# Nanobody edits against a VOC family protein

The target is a VOC family protein from Actinomycetota, possibly one domain of it: MVSFIKSVTFDCREPLRVAAFWAEALGSNVDEDSTPNRAWVEAAGWGGPSLWFIRVPEGKVAKNRQHFDLRPTSNAAEEVRRLVALGARVIQEGGGLVVMADPEGNEFCVE

The starting nanobody, numbered sequentially rather than by an antibody scheme, is: EVQLVESGGGLVQAGGSLRLSCVASGITIGKHTMAWYRQPPGNERDWVATIVLEVTMYADSVKGRFTVSRDNAKNTLYLQMNSLEPEDTATYYCWDRRSDIWGQGTLVTVSS

The predicted pose of the binder on its target:
């Protein structure tokens, strides 16, 4: 018997805001029992893990050593614009990918 | 069984205000993620606003002018539209993410 990844947990300052961002980015739901101190995004139909967001007092101080790679289902430039409207920002472009940050500064790629 | 019915559209002068309502039946919308979209004449459906629990998010074109909210006692989602511009002319739809149900839409026309 082996294990599977049940969830990915992020420490953050504003769990509801960052959970809302990822739920909208991935087309999933924020769990209805979420609170300002603890929120989670249901696993979408893509078979991946759920996402958890736990409030902590400390801020991000260095680049993360893990990140998601998102594959847009449509035009990548349009997806980047959508993600910015949801609260992301662009960090870097080039080489066929866009490096972005979520509302808490967590880096991810769109490719 | 799930049904969303929008209302409150109509003709309004530029600079005016309207409040759209989306009444839900067959579900309790209290904590559902819900959104407003709009389809301008001859164009594709565009995202307007989303409400996720207490978090609201808006398209850049409507930030500061539109407010999404809900009244759980009436099982109703609202869109308050202020400082309307001719570019806001569209059919407005509400959408519930969990059920993936759309309303039939309500037309808003903003005249110069």
């Amino acid at each position: 018997m082996v294990s599977f990844i049940k969830s990915v947990t992020f420490d953050c300052r504003e769990p509801l805001r960052v959970a809302a961002f990822w739920a909208e980015a991935l087309g999933s739901n924020v769990d209805e029992d979420s609170t300002p101190n603890r929120a989670w995004v249901e696993a979408a139909g893509w078979g991946g893990p759920s996402l958890w967001f736990i409030r902590v007092p400390e801020g991000k101080v260095a680049k993360n050593r893990q990140h998601f790679d998102l594959r847009p289902t449509s035009n990548a430039a349009e997806e980047v614009r959508r993600l910015v409207a949801l609260g992301a920002r662009v960090i870097q472009e080039g080489g066929g990918l866009v490096v972005m940050a979520d509302p808490e500064g967590n880096e991810f790629c769109v490719e | 069984e799930v049904q969303l019915v929008e209302s409150g559209g109509g003709l309004v002068q530029a600079g005016g205000s309207l409040r759209l309502s989306c009444v839900a039946s067959g579900i309790t919308i209290g904590k559902h993620t819900m959104a407003w979209y709009r389809q301008p004449p001859g164009n594709e459906r565009d995202w307007v606003a989303t409400i996720v629990l207490e978090v609201t998010m808006y398209a850049d074109s409507v930030k500061g002018r539109f407010t999404v909210s809900r009244d759980n006692a009436k099982n109703t989602l609202y869109l308050q539209m202020n400082s309307l511009e001719p570019e806001d002319t569209a059919t407005y739809y509400c959408w519930d993410r969990r059920s993936d149900i759309w309303g039939q839409g309500t037309l808003v026309t903003v005249s110069s």

Every structure and binding outcome here is a computed prediction, and nothing has been measured.

## The CDR3 and CDR1 loops

In round 1, the edit R97Y in the binder's CDR3 ranks far worse than the starting design. Arg97 forms a salt bridge with target Glu24, lies against target Gly27 and Asn29, and hydrogen-bonds to the backbone of target Ser28. With tyrosine, the model cannot place the binder reliably. The likely reason is that a neutral ring cannot both pair with a helix carboxylate and reach the adjoining loop's backbone.

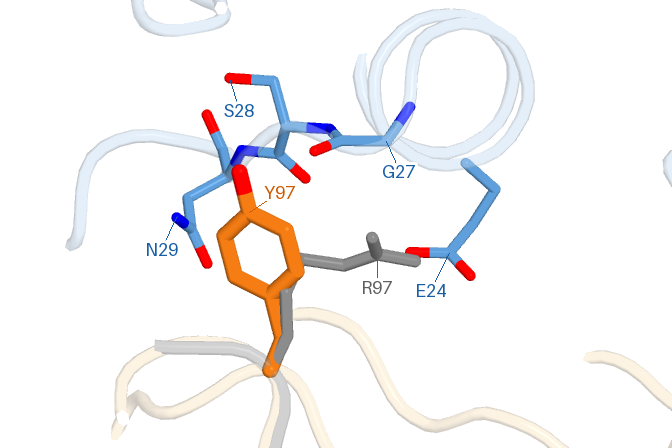
R97Y, overlaid on the earlier design's pose, with the old side chain in gray, the new one in orange, and target Glu24, Gly27, Ser28 and Asn29 in blue. Throughout, dashed lines are the polar contacts of just the one model drawn; the text follows the consensus of the predictions, so the two can differ.

Round 2 makes H32R in CDR1, and the design is more likely to bind, by the model. Binder His32 only grazes target Glu32, and so does the arginine, so direct contacts do not explain the gain. A full positive charge near an acidic loop may help at a distance. H32R is carried forward.

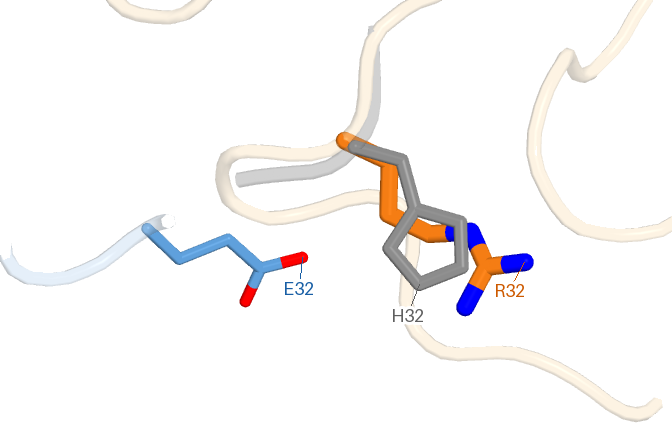
H32R beside target Glu32.

The neighboring CDR1 edit T33S, in round 3, leaves the ranking essentially unchanged. Binder Thr33 makes only marginal contact with target Glu24 and Asn29, whereas serine hydrogen-bonds to Glu24. Binder Leu53 also reaches target Leu16, while binder Val52 loses contact with Glu24. These shifts may offset one another, and the edit is not kept.

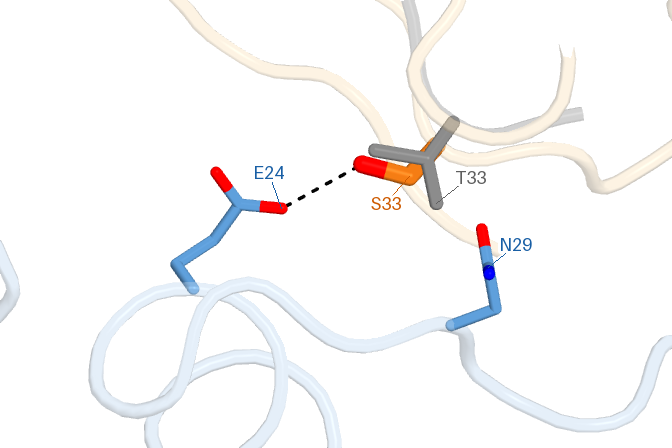
T33S with target Glu24 and Asn29.

## Around the target's Val30–Ser34 loop

With L53F in CDR2, round 4 ranks better and becomes the best design so far. Binder Leu53 rests against target Val30 and Glu32. Phenylalanine keeps that contact and extends to target Leu16 and Ser34, suggesting that the larger ring covers more of the surface between helix and loop. Elsewhere, binder Thr50 gains a hydrogen bond to target Glu24, and binder Arg98 gains a salt bridge with target Glu32. Binder Val52 and Glu54 lose contact with target Glu24 and Leu16, respectively.

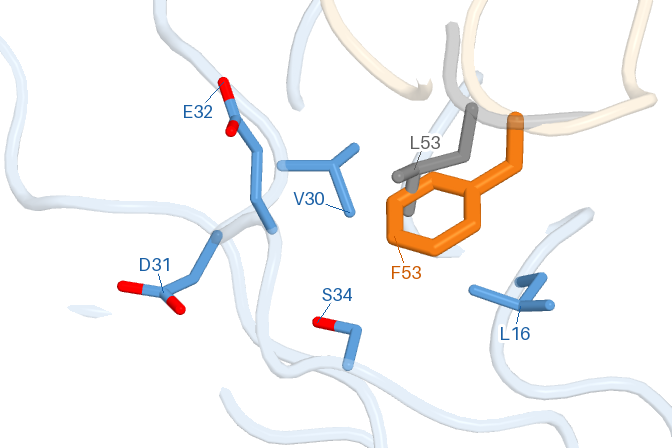
L53F with target Leu16, Val30, Asp31, Glu32 and Ser34.

Round 5 tests K31R in CDR1 and ranks about level with the best design so far. Binder Lys31 only brushes target Glu32 at this stage, while arginine lies against it and hydrogen-bonds to its backbone. The added contact brings no clear benefit, perhaps because both residues supply the same charge. Lysine stays.

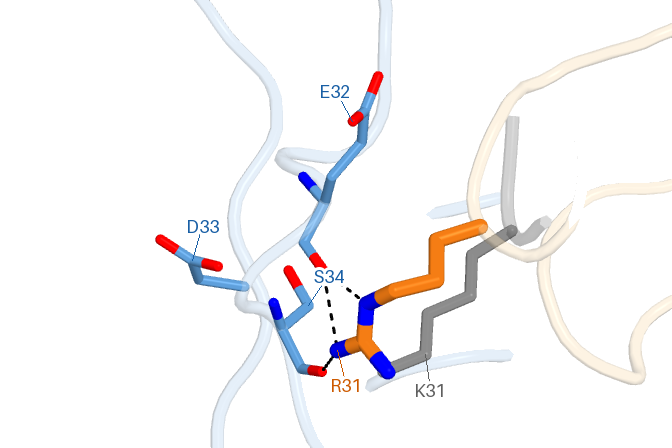
K31R with target Glu32, Asp33 and Ser34.

## The target helix and its adjoining loop

R97F, the edit in round 6, makes the design far less likely to bind, by the model. Binder Arg97 is still paired with target Glu24 and bonded to the Ser28 backbone, lying along the target loop from Gly27 to Asn29. Phenylalanine has neither charge nor a side-chain hydrogen-bond donor, and the variant yields no dependable binding pose. As with tyrosine, bulk appears to be no substitute for these polar interactions.

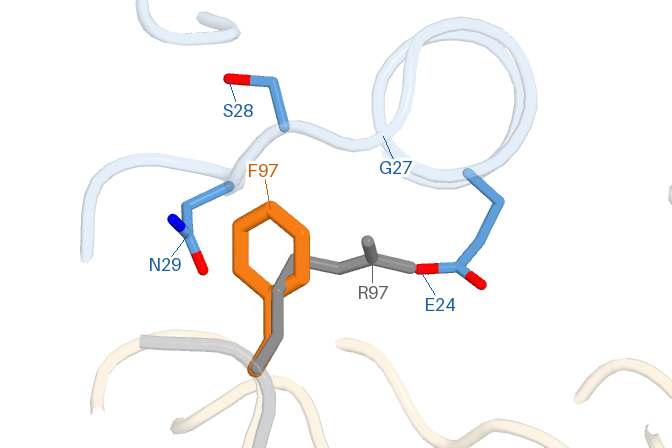
R97F, overlaid on the earlier design's pose, with target Glu24, Gly27, Ser28 and Asn29.

Round 7 tries R97T, which also ranks far worse. Threonine is polar but short and neutral, so it cannot supply the salt bridge to target Glu24, and the binder's placement is again uncertain. Together, the replacements suggest that the site depends on arginine's combination of charge, reach and hydrogen bonding. Arg97 is retained.

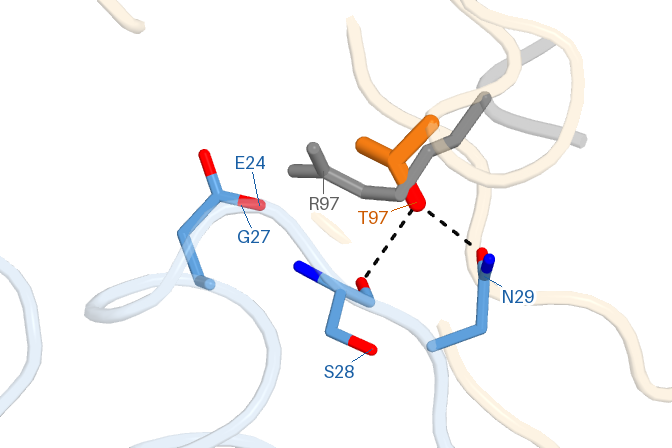
R97T with target Glu24, Gly27, Ser28 and Asn29.

In round 8, M57T in CDR2 is predicted to bind much more weakly. Binder Met57 stretches across target Ala20 and Glu24 to Leu86, which belongs to another helix. Threonine retains only a faint contact with Leu86. A long, flexible, nonpolar side chain seems necessary to span this patch, so methionine remains.

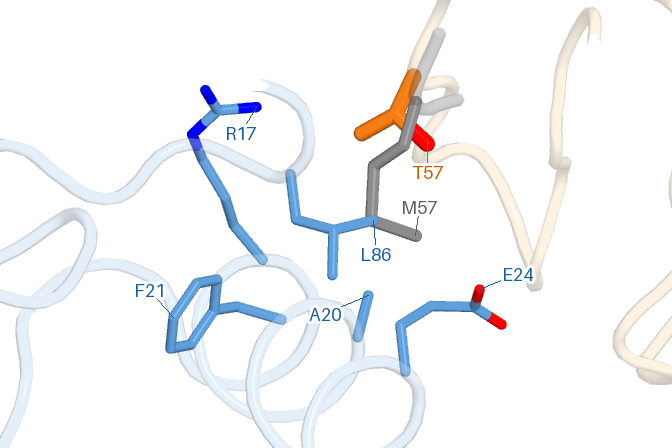
M57T with target Arg17, Ala20, Phe21, Glu24 and Leu86.

## Near the target's glutamates

Round 9 introduces R32K in CDR1, with no clear change in rank. Lysine forms a salt bridge with target Glu32, which binder Arg32 only skims. The tie suggests that carrying a positive charge here matters more than forming a particular ion pair. The best design so far keeps arginine.

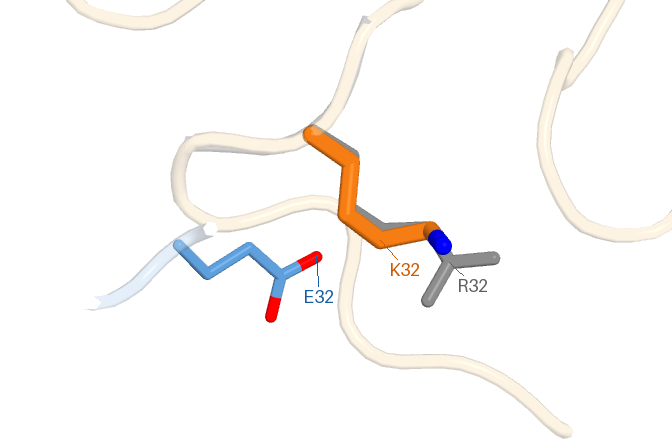
R32K beside target Glu32.

For T50K in CDR2, round 10 predicts far weaker binding. Binder Thr50 sits against target Glu24 and hydrogen-bonds to it. Lysine keeps the contact and forms a salt bridge, but also brings its charge close to target Arg82. Binder Arg98 loses its salt bridge with target Glu32, and binder Arg97 no longer rests on target Ser28. New contacts from binder Val52 to target Glu24 and from binder Phe53 to target Asp31 do not compensate. Repulsion and the longer side chain probably disturb the fit, and the edit is discarded.

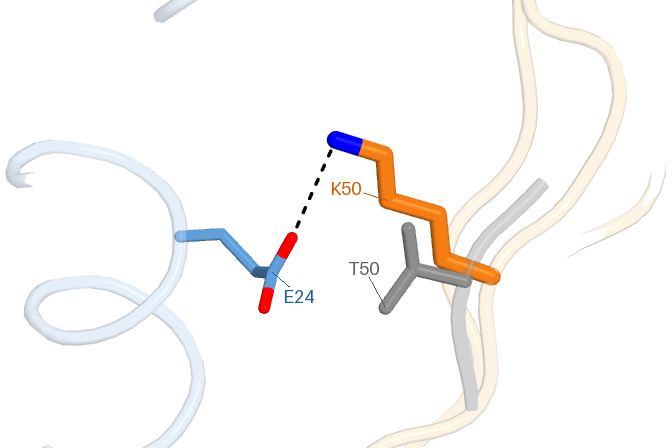
T50K beside target Glu24.

R32Q follows in round 11 and ranks worse than the best design so far. Glutamine hydrogen-bonds to target Glu32, a more direct contact than binder Arg32 makes, and binder Lys31 gains a hydrogen bond to the same residue's backbone. The decline despite these bonds supports the inference that positive charge is what counts at binder position 32. Arginine stays.

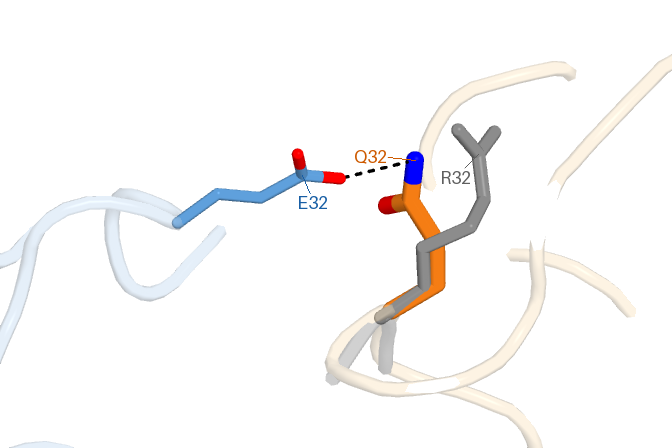
R32Q beside target Glu32.

Round 12 makes R98H in CDR3, and the model finds this variant less likely to bind. Binder Arg98 lies against target Asn29 and forms salt bridges with target Glu32 and Glu42. Histidine, shorter and mostly uncharged at neutral pH, loses the salt bridges and scarcely reaches Asn29. That loss plausibly accounts for the result, and the edit is dropped.

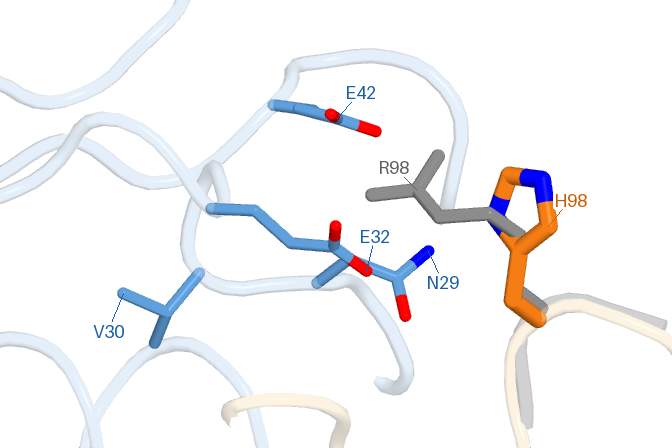
R98H with target Asn29, Val30, Glu32 and Glu42.

In round 13, T33D in CDR1 ranks worse. Binder Thr33 is in light contact with target Glu24, Asn29 and Val30, while aspartate makes similarly light contact with target Ser28 and Asn29. Binder Arg98 also loses its salt bridge with target Glu32. A negative charge is probably a poor match so close to Glu24, and it is not carried forward.

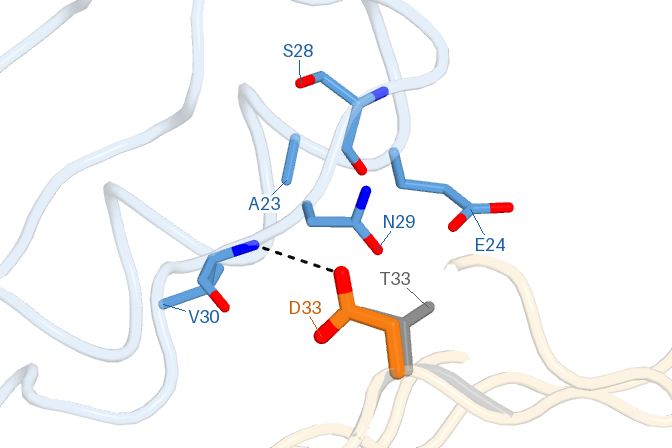
T33D with target Ala23, Glu24, Ser28, Asn29 and Val30.

The CDR2 edit in round 14, T50N, is predicted to bind more weakly. Asparagine preserves the hydrogen bond to target Glu24 but not the close packing that binder Thr50 provides, and binder Met57 loses its own contact with Glu24. Since lysine also fares poorly, threonine's compact shape appears to matter beyond its ability to bond to the glutamate. Thr50 stays.

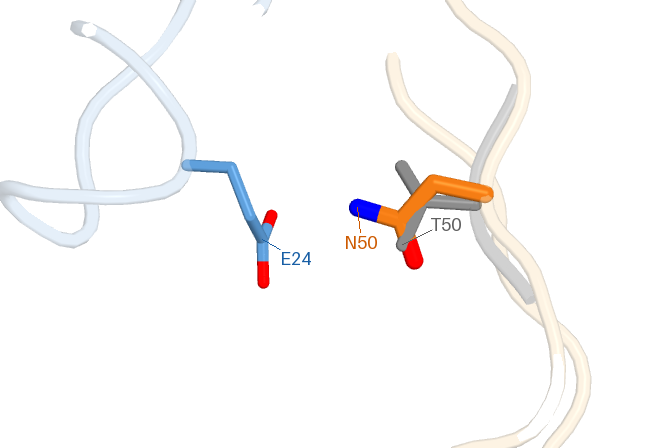
T50N beside target Glu24.

## The CDR2 and CDR1 loops

Round 15 tests F53S in CDR2, which ranks below the best design so far. Binder Phe53 covers target Leu16, Val30, Glu32 and Ser34, whereas serine only grazes Leu16. Binder Val52 and Glu54 regain contact with target Glu24 and Leu16, and binder Lys31 bonds to the backbone of target Ser34. However, binder Thr50 loses its hydrogen bond to Glu24, and binder Arg97 its packing against target Ser28. Taken with leucine, the result suggests that this site rewards a large nonpolar side chain. Phenylalanine is retained.

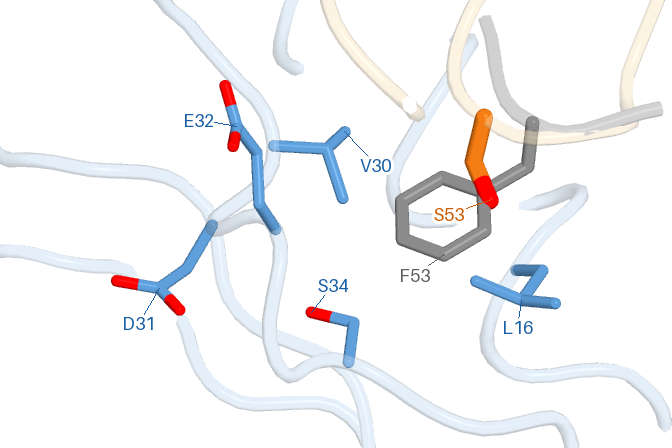
F53S with target Leu16, Val30, Asp31, Glu32 and Ser34.

Round 16 repeats T33S, now with Phe53 in the binder, and the design is more likely to bind, by the model. Serine again replaces threonine's light contacts with a hydrogen bond to target Glu24, this time without costing a contact elsewhere. The background differs from round 3 only by L53F, so the benefit appears to depend on that edit. T33S joins the best design so far.

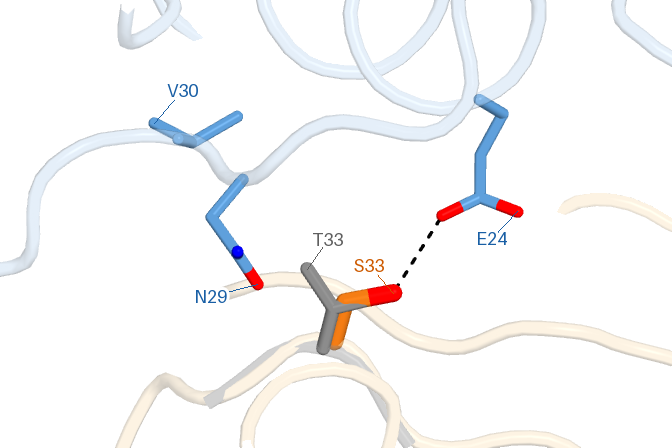
T33S with target Glu24, Asn29 and Val30.

In round 17, R32Y in CDR1 ranks far worse. Tyrosine lies against target Glu32 and hydrogen-bonds to it, where binder Arg32 hardly makes contact, so the contacts do not explain the drop. Loss of positive charge fits the pattern of histidine, glutamine and tyrosine all ranking below arginine while lysine matches it. The edit is rejected.

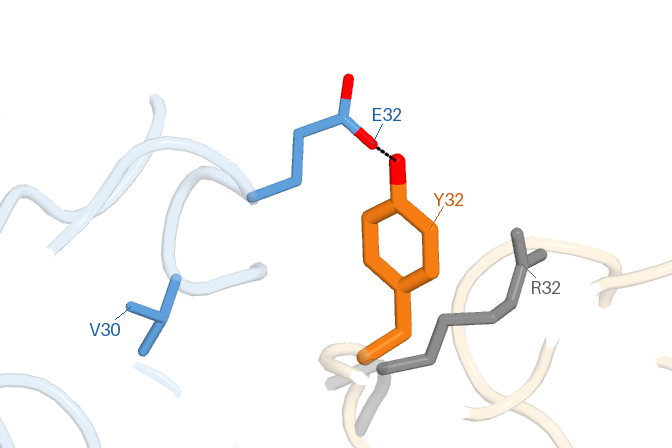
R32Y with target Val30 and Glu32.

## The complex and the target's preferences

The best design overall comes from round 16 and carries H32R, T33S and L53F. It ranks far better than the start, and its interface is predicted with confidence.

Its sequence is: EVQLVESGGGLVQAGGSLRLSCVASGITIGKRSMAWYRQPPGNERDWVATIVFEVTMYADSVKGRFTVSRDNAKNTLYLQMNSLEPEDTATYYCWDRRSDIWGQGTLVTVSS

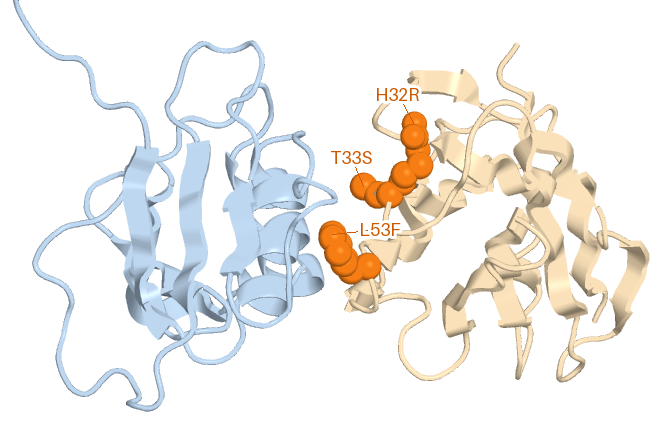
The whole final complex, with the target in pale blue, the binder in pale orange, and side chains that differ from the start as orange spheres.

The predictions favor a binder that meets the target's glutamates with well-placed positive charge. Binder Arg97 appears the most critical residue, joining target Glu24 to the Ser28 backbone. Binder Arg98 pairs with target Glu32 and Glu42. Binder position 32 does best with arginine or lysine, even with little direct contact, and position 31 tolerates either.

Close to target Glu24, the model prefers small, neutral hydroxyl side chains: threonine at binder position 50 and, once Phe53 is present, serine at position 33. The nonpolar surface calls for size and reach, with binder Phe53 over target Leu16 and Val30, and binder Met57 spanning target Ala20 to Leu86. Binder Trp47, Val52 and Val55 also contact the target's helices, but their contributions are untested.

The predictions disfavor neutral replacements at binder positions 32, 97 and 98, and short polar residues at 53 and 57. They also argue against aspartate at 33, and against asparagine or lysine at 50, where lysine approaches target Arg82. On this target, a new hydrogen bond or salt bridge does not by itself improve predicted binding, especially when it comes at the expense of charge or packing.